# A minibinder against a Bacteroidota protein-tyrosine-phosphatase

## The starting design and how it sits

The starting design is a helical minibinder of 93 residues, and its target is a protein-tyrosine-phosphatase from Bacteroidota.

Starting design: MSEFEEFFIEIGKKIIKEIKKDPEYEEAIKKMLKDGDLKAFKKLLQKLKKEGKFTKEDNNFVNALVRVISNGPSEEIKEKIIKYMKKAIEELE

Target: MLNWLFGKNKSNHKINLDRIGIDIHSHIIPGIDDGVETIEESVAMAARMQELGYSRMFTTPHVMWDCYRNSPEIILPILTEVQQAVKNAGLSIQINAAAEYFIDEHFMHLLRTGQPFLTLPGNRLLVELPYSTPLLNISETIFFIISKGYQPVLAHPERYTYFYSDPSVYKKLCDHGCELQVNILSLSHYYGANVHKMAEWLLKNGLITFLGTDAHKIQHLDMINKNPGNHWLLKYPFQNEKLISI

The two are predicted to dock like this:
């Protein structure tokens, strides 16, 4: 009367994401941000990612100096524990870490002084903006990141509602060298119709480079399984395979 | 002056010091400052980059700048590039 009693069959999902292969954006380092709380949850998330068809995932804890004062010295030892626990569970998915950097004064200090970042392959910085108000000059910030030798990747552009009236800003950012990462749940209505509509606009215009889960909890991964057959997952040329070479 | 503007001008001075040695410099700068035409300036940057004239760190800046110019910057962005490069040239005089 075990798992089927609760009306869930996680071992029989229909979506296969092995064509994407590598997740760029997740929160499975326990206890350091708004993601998972325990190593056991980290392992459960990794197992679900492997069932979805992923061979590798990057976990990208928040670095946001008002809320989550993370650093490589905090993240990397815990990553080692997660990697060992994933291996001990018999999983083959590879776990790597970078960070999701909120563009705040601390971020700008690291950038100006040349202090090290946790990067994705290709010297990529995954960055996020405030949800409520735009940065004063995002174009200059993107240029600054590139001038310091990094490749900026803007997380979940579809979620910044203040750009909905003029989404052409994303075309300019891409033209100037920024890459964009869309959340997989934005391809459904999980984040609402307006987020979905913006995600579709970005995809129709060819502006998206990477697909990411932005998964914080197992429910996010369960919702991916409940939204099979999305046209963009089948046809869009996501470049996640670039994340396998260092 | 903003932190970004200071950065741009400081690197800009290093770039100008190097490109001033090239015989195409005067024409490229004239077109940029007088006409707002960045094409010759871009070509000069690309030439000297190929010749290995820039450090690794300065090459990051040159690559970013060439990309922006090549992709048709807005008038606002073009005006900022010209403004900051003009300040870099003036600080070297």
């Amino acid at each position: 009367m075990l798992n089927w009693l609760f009306g869930k069959n996680k071992s029989n999902h229909k979506i296969n994401l092995d064509r994407i292969g590598i997740d760029i954006h997740s929160h499975i380092i326990p206890g350091i941000d708004d993601g998972v709380e325990t190593i056991e949850e980290s392992v459960a998330m990794a197992a679900r990612m492997q069932e979805l068809g992923y061979s590798r995932m990057f976990t990208t804890p928040h670095v946001m100096w008002d809320c989550y004062r993370n650093s490589p010295e905090i993240i990397l030892p815990i990553l080692t524990e997660v990697q060992q626990a994933v291996k001990n569970a018999g999983l083959s998915i590879q776990i790597n870490a970078a960070a999701e950097y909120f563009i705040d004064e601390h971020f700008m200090h690291l950038l100006r002084t040349g202090q090290p970042f946790l990067t994705l392959p290709g010297n990529r910085l995954l960055v996020e903006l405030p949800y409520s108000t735009p940065l004063l000059n995002i174009s200059e910030t993107i240029f600054f990141i590139i001038s310091k030798g990094y490749q900026p990747v803007l997380a979940h552009p579809e979620r910044y509602t203040y750009f909905y009236s003029d989404p052409s800003v994303y075309k300019k950012l891409c033209d100037h060298g920024c890459e964009l990462q869309v959340n997989i749940l934005s391809l459904s209505h999980y984040y609402g119709a307006n987020v979905h509509k913006m995600a579709e606009w970005l995809l129709k215009n060819g502006l998206i480079t990477f697909l990411g889960t932005d998964a914080h909890k197992i429910q996010h991964l369960d919702m991916i399984n409940k939204n099979p057959g999305n046209h963009w997952l089948l046809k869009y040329p996501f470049q996640n395979e670039k994340l396998i070479s260092i | 002056m903003s932190e970004f503007e200071e950065f741009f001008i400081e690197i800009g001075k290093k770039i100008i010091k190097e490109i001033k040695k090239d015989p195409e410099y005067e024409e490229a700068i004239k077109k940029m400052l007088k006409d707002g035409d960045l094409k010759a300036f871009k070509k000069l940057l690309q030439k000297l980059k190929k010749e290995g004239k820039f450090t690794k760190e300065d090459n990051n800046f040159v690559n970013a700048l060439v990309r922006v110019i090549s992709n048709g910057p807005s008038e606002e962005i073009k005006e900022k590039i010209i403004k900051y490069m003009k300040k870099a040239i003036e600080e070297l005089e």

All structures and binding changes here are computed predictions, not measurements. Residues numbered above 100 belong to the target, and the rest to the binder.

On binder helix 1, F4, F7 and F8 cover the target surface around F143 and F144, while E3 forms a salt bridge with R112. Helix 4 surrounds F143 with F61, A64, L65 and V68, and reaches the stretch from D175 to G177 with R67 and N71. On helix 5, K80 pairs with E140.

Each round makes one mutation in the working design, the best design so far.

## The loop and helix 5 near target S139

Round 1. After S74D, the binder is predicted to hold the target far more tightly than the starting design does. S74, in the loop between helices 4 and 5, has no stable target contact, and the aspartate only grazes S139 and K172. A negative charge may suit the nearby lysine, but such light contacts hardly explain so large a gain. Elsewhere, F61 meets S147 and I77 meets S139, while the E3–R112 salt bridge is lost. S74D is carried forward.

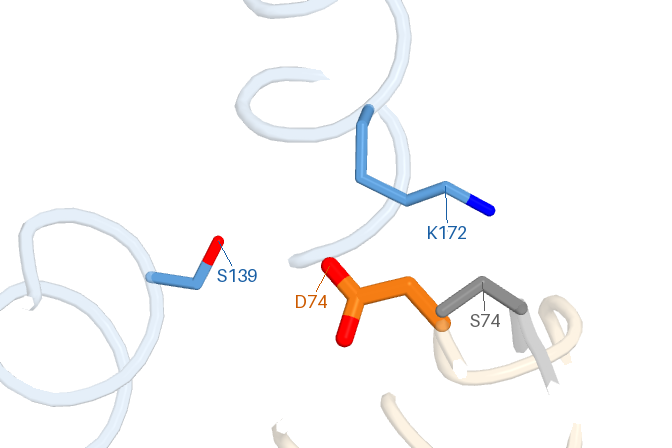
S74D with target S139 and K172, showing the old side chain in gray, the new one in orange and target residues in blue. Each close-up shows one of several predicted models, with close polar atoms joined by dashes; some don't hold up in repeat predictions, and the text doesn't count them.

Round 2. With I77L in place, the binder is expected to bind much better. Both side chains rest against S139 and E140 from helix 5, so the differences lie elsewhere: E3 now touches H109, and R67 hydrogen-bonds to the backbone of C174 and D175. Leucine branches farther from the backbone than isoleucine, which may let the whole binder settle differently. The working design now carries S74D and I77L.

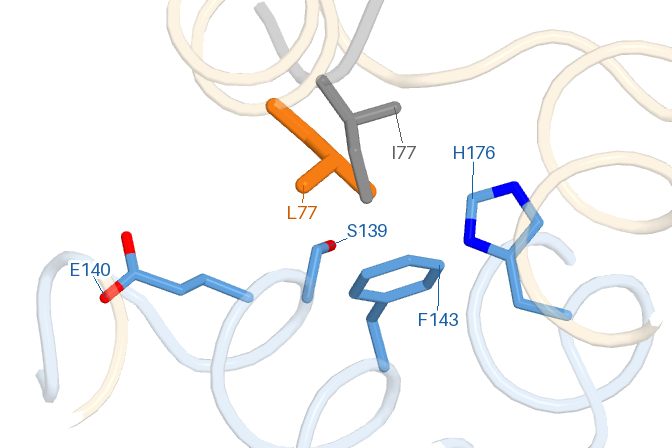
I77L with target S139, E140, F143 and H176.

## Around target S147 and K148

Round 3. F7V, compared with the working design, is predicted to reduce affinity sharply. The F7 ring on helix 1 lies across F144, S147 and K148. Valine keeps F144 and picks up R112, but no longer reaches the other two, suggesting that it is too small for this surface. E3 trades H109 for a salt bridge with R112, and E10 loses its own bridge to that arginine. F7 stays.

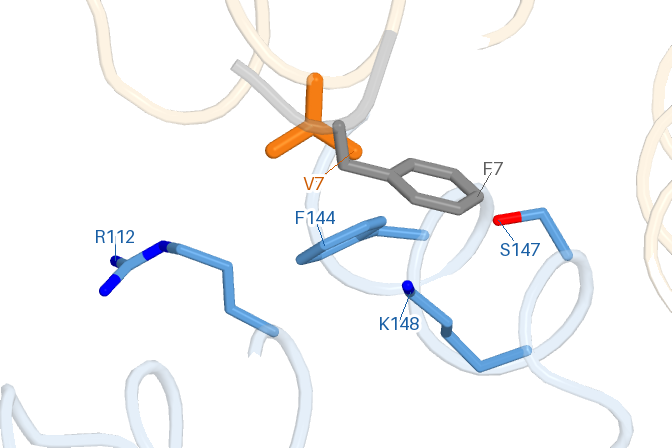
F7V with target R112, F144, S147 and K148.

Round 4. For E57Y, the predicted binding outlook is negative. E57 on helix 4 only brushes S147 and K148, and tyrosine brushes S147 alone, so the ring finds little to bury itself against. D74 gains contacts with K172 and H176, but R67 loses its bonds to the target backbone. Removing a negative charge near K148 may also contribute. The mutation is dropped.

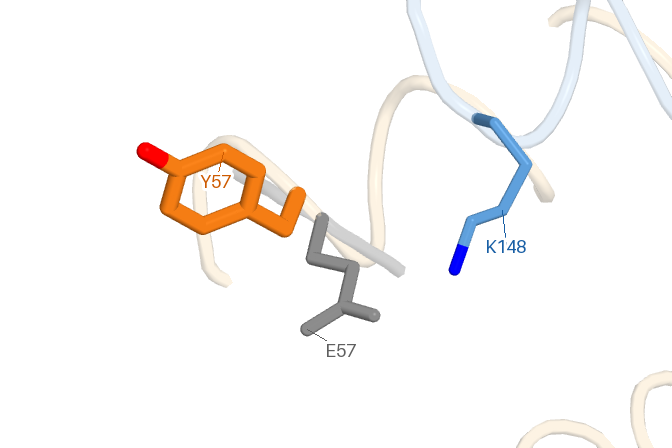
E57Y with target K148.

## Helix 5 at target E140

Round 5. The K80Y variant shows greatly reduced binding in the model. K80 lies along E140, forms a salt bridge with it and hydrogen-bonds to N137. Tyrosine retains only the packing, so the charged, flexible tip of lysine appears to be what counts. L77 gains a contact with F143, but helix 1 loses its E3–H109 and E10–R112 links. K80 is kept.

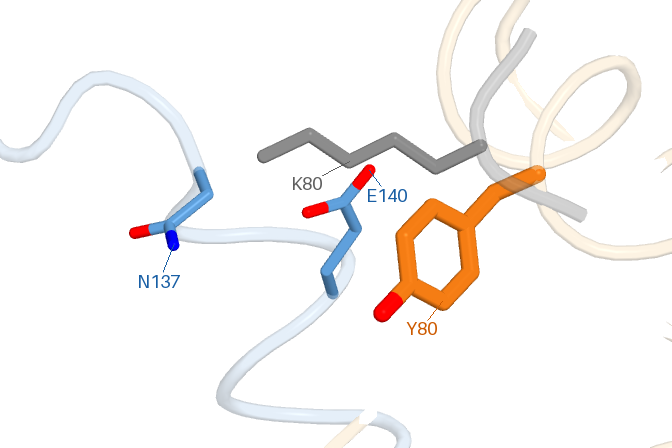
K80Y with target N137 and E140.

## Helix 4 along target C174 to G177

Round 6. Adding R67K is expected to make binding much weaker. The arginine hydrogen-bonds to the backbone of C174 and D175 while lying against H176 and G177. Lysine keeps only the H176 contact. Since both are positive, the difference probably comes from arginine's longer reach and its flat head with several hydrogen-bond donors. R67 stays.

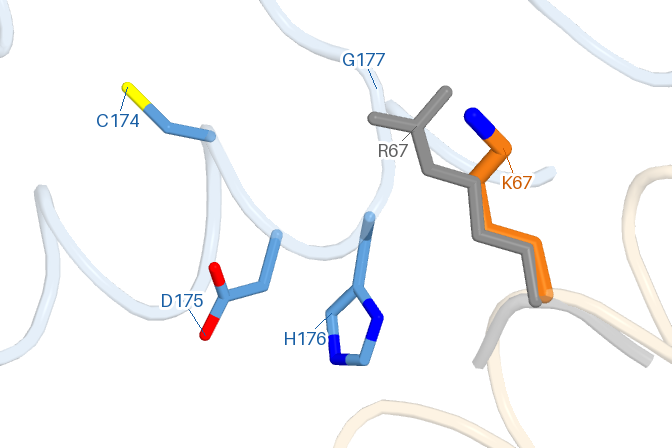
R67K with target C174, D175, H176 and G177.

Round 7. After R67N, the modelled binder holds the target more loosely than the working design does. Asparagine still bonds to the target backbone, now at D175 and H176, but gives up the packing against H176 and G177. Nearby, the backbone of G72 loses its bonds to K172 and H176. Keeping some hydrogen bonding at position 67 may be why this costs less than lysine. The mutation is set aside.

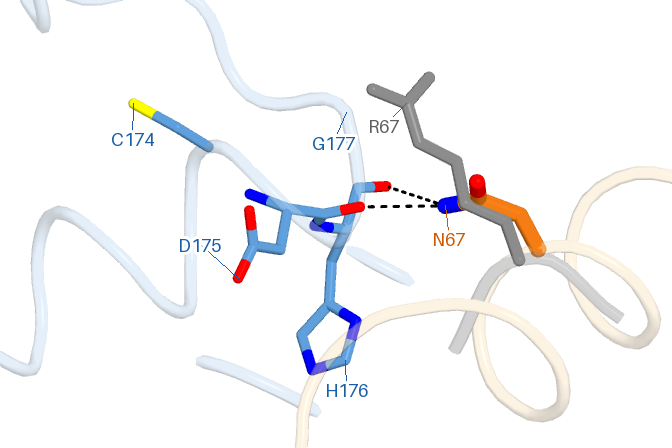
R67N with target C174, D175, H176 and G177.

## Helix 1 near target R112

Round 8. With E3R in place, the binder is predicted to bind far worse. In the working design, E3 sits against M108, H109 and R112 and hydrogen-bonds to H109. Arginine finds a salt bridge with E105, but leaves M108 and H109 and brings a positive charge close to R112. The E10–R112 salt bridge also disappears. Repulsion and lost contacts seem to outweigh the new pairing, and E3 stays.

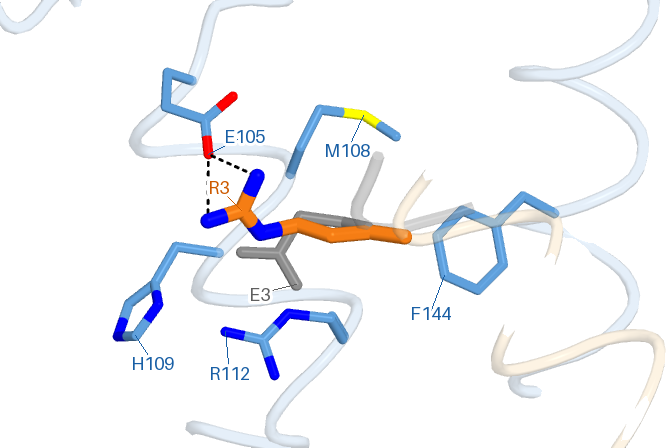
E3R with target E105, M108, H109, R112 and F144.

## Helix 4 and the adjoining loop

Round 9. R67F, compared with the working design, is predicted to reduce affinity. The ring covers H176 and G177 as arginine does, but cannot donate hydrogen bonds to the backbone of C174 and D175. This mirrors asparagine, which offers bonds without the packing. Together they suggest that arginine suits the site because it supplies both, and it is retained.

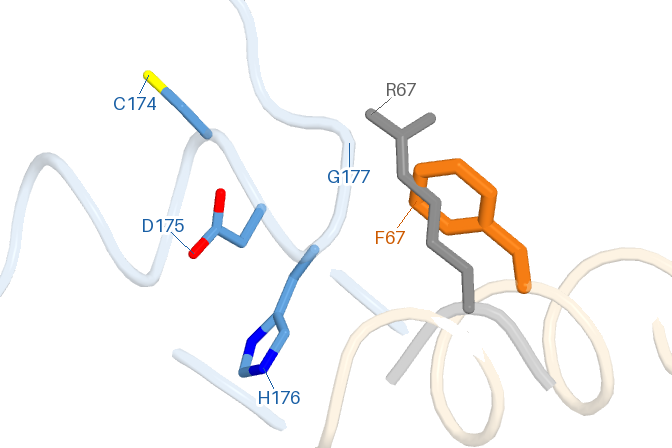
R67F with target C174, D175, H176 and G177.

Round 10. For L65M, the computed outlook is weaker binding. Leucine and methionine both touch F143, so the local contact does not explain the result. Farther away, R67 loses its backbone bonds and G72 its bond to K172, while D74 gains contacts with K172 and H176. The more flexible methionine may seat helix 4 differently. L65 is kept.

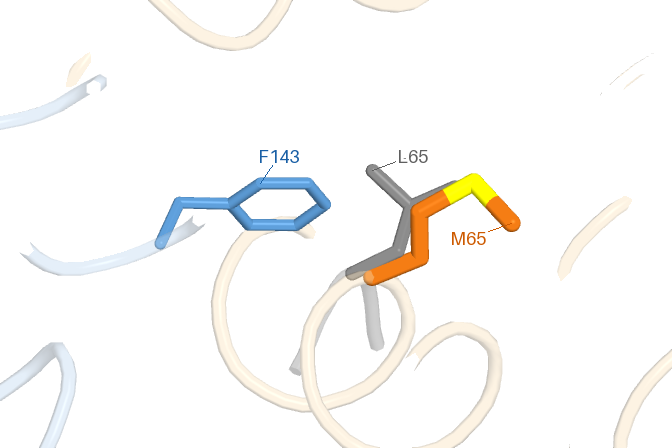
L65M with target F143.

Round 11. The D74L variant shows reduced predicted binding. In the working design, D74 hydrogen-bonds to S139. Leucine is similar in size but cannot make that bond, and it leans on K172 instead. R67 also loses its bond to C174. This loop position seems better served by a polar acceptor than by added hydrophobic contact, so D74 stays.

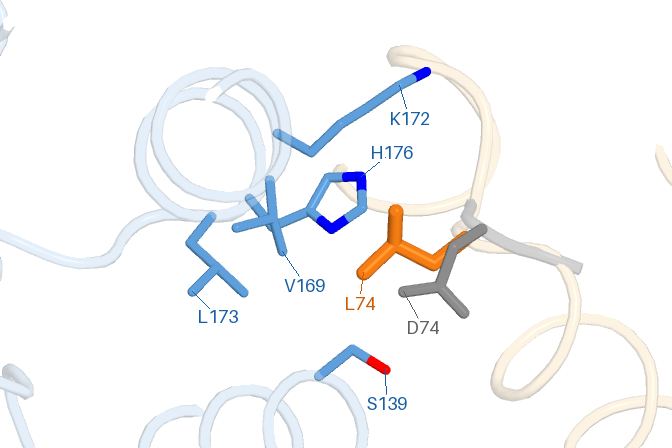
D74L with target S139, V169, K172, L173 and H176.

## The acidic and aromatic face of helix 1

Round 12. Adding E3K is predicted to make binding far weaker. Lysine touches R112 but gives up glutamate's contacts with M108 and H109. The E10–R112 salt bridge breaks, as it does with E3R, and R67 loses its backbone bonds. Both results suggest that a positive side chain is poorly placed beside R112. The mutation is dropped.

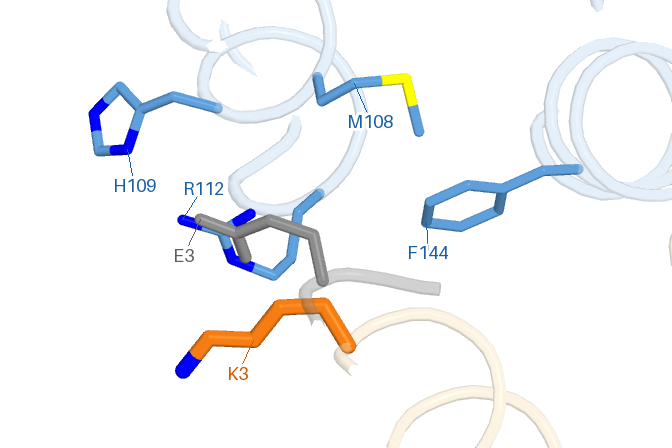
E3K with target M108, H109, R112 and F144.

Round 13. After F7Q, the binder is expected to hold the target much more loosely than the working design does. The variant cannot be placed on the target with confidence, so there are no new contacts to interpret. Alongside F7V, the result suggests that the surface formed by F144, S147 and K148 favors a large nonpolar side chain. F7 remains.

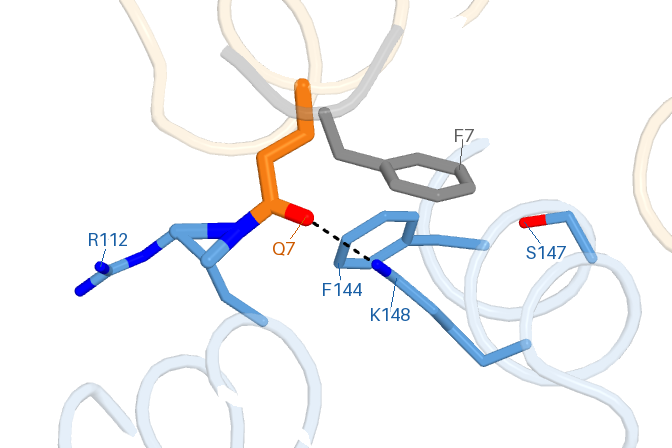
F7Q with target R112, F144, S147 and K148.

Round 14. With E3D in place, the binder is predicted to bind worse. Aspartate keeps the negative charge, touches R112 and forms a salt bridge with it. It is one carbon shorter, however, and no longer reaches M108 or H109. The loss is milder than with arginine or lysine, which suggests that both charge and length matter. E3 is kept.

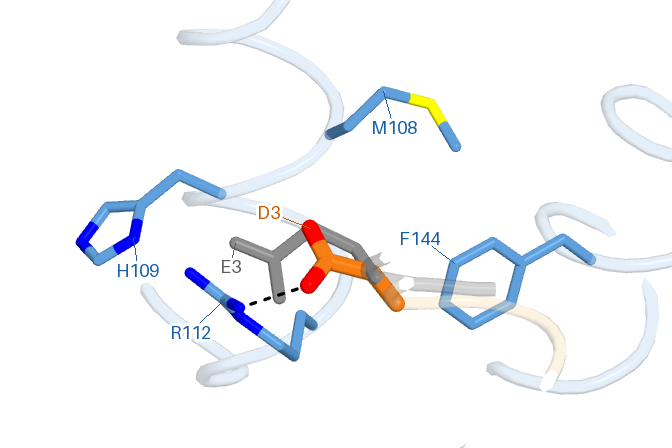
E3D with target M108, H109, R112 and F144.

Round 15. F8W, compared with the working design, is predicted to lower affinity. Tryptophan preserves phenylalanine's contact with F143 and adds a hydrogen bond to E140. Along the helix, though, F4 now touches M108, while E3 leaves H109 and R112 and approaches the negatively charged E105. The larger ring may shift helix 1 enough to cost more than the new bond provides. F8 stays.

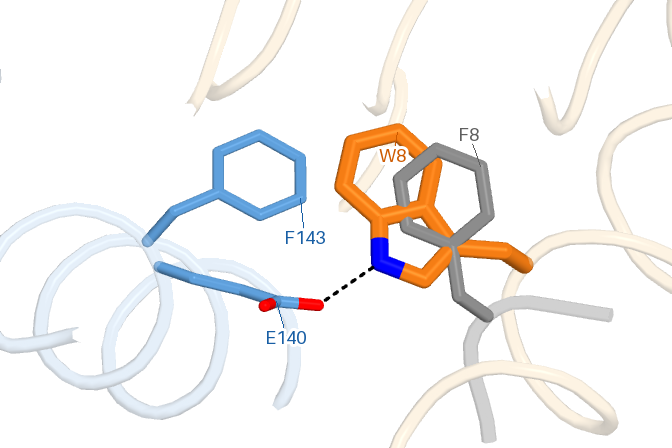
F8W with target E140 and F143.

Round 16. For F4V, the predicted binding outlook is strongly negative. F4 spans E140, F143 and F144, whereas valine misses F143. F8 picks up F144, but E3 loses its hold on M108 and H109. The ring at position 4 probably both covers the target's aromatic pair and steadies the start of the helix. F4 is retained.

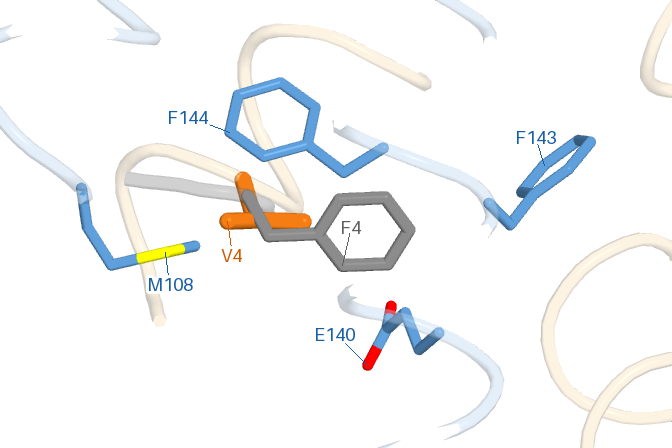
F4V with target M108, E140, F143 and F144.

## The whole interface

The best design overall carries S74D and I77L. It is predicted to bind far better than the starting design, and its interface is modelled with confidence.

Final design: MSEFEEFFIEIGKKIIKEIKKDPEYEEAIKKMLKDGDLKAFKKLLQKLKKEGKFTKEDNNFVNALVRVISNGPDEELKEKIIKYMKKAIEELE

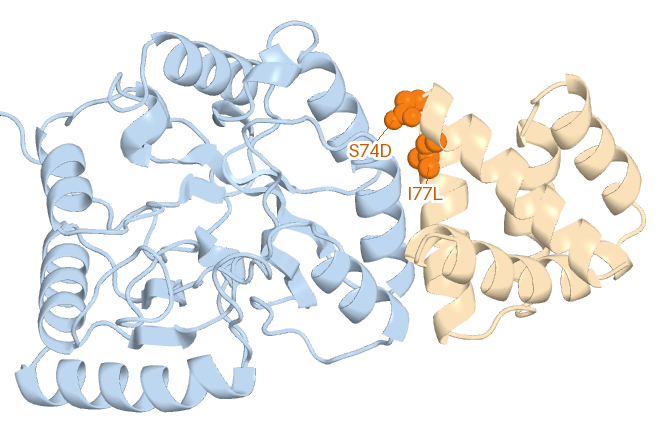
The final complex, with the target in pale blue, the binder in pale orange and the side chains changed by S74D and I77L as orange spheres.

The predictions favor a hydrophobic center over target F143 and F144, with phenylalanines at binder positions 4, 7 and 8 and leucine at 65. F61, A64 and V68 complete this patch, though no round tests them. Beside target S139, leucine is preferred to isoleucine at 77, and aspartate to serine or leucine at 74.

Around that center, the predictions favor polar side chains with matching charge and reach: glutamate at 3 for H109 and R112, arginine at 67 for the stretch from C174 to G177, and lysine at 80 for N137 and E140.

They argue most strongly against a positive charge at 3, valine at 4 or 7, glutamine at 7, lysine at 67 and tyrosine at 80. Added aromatic bulk at 8 or 57 is also disfavored, as are the conservative-looking E3D and L65M.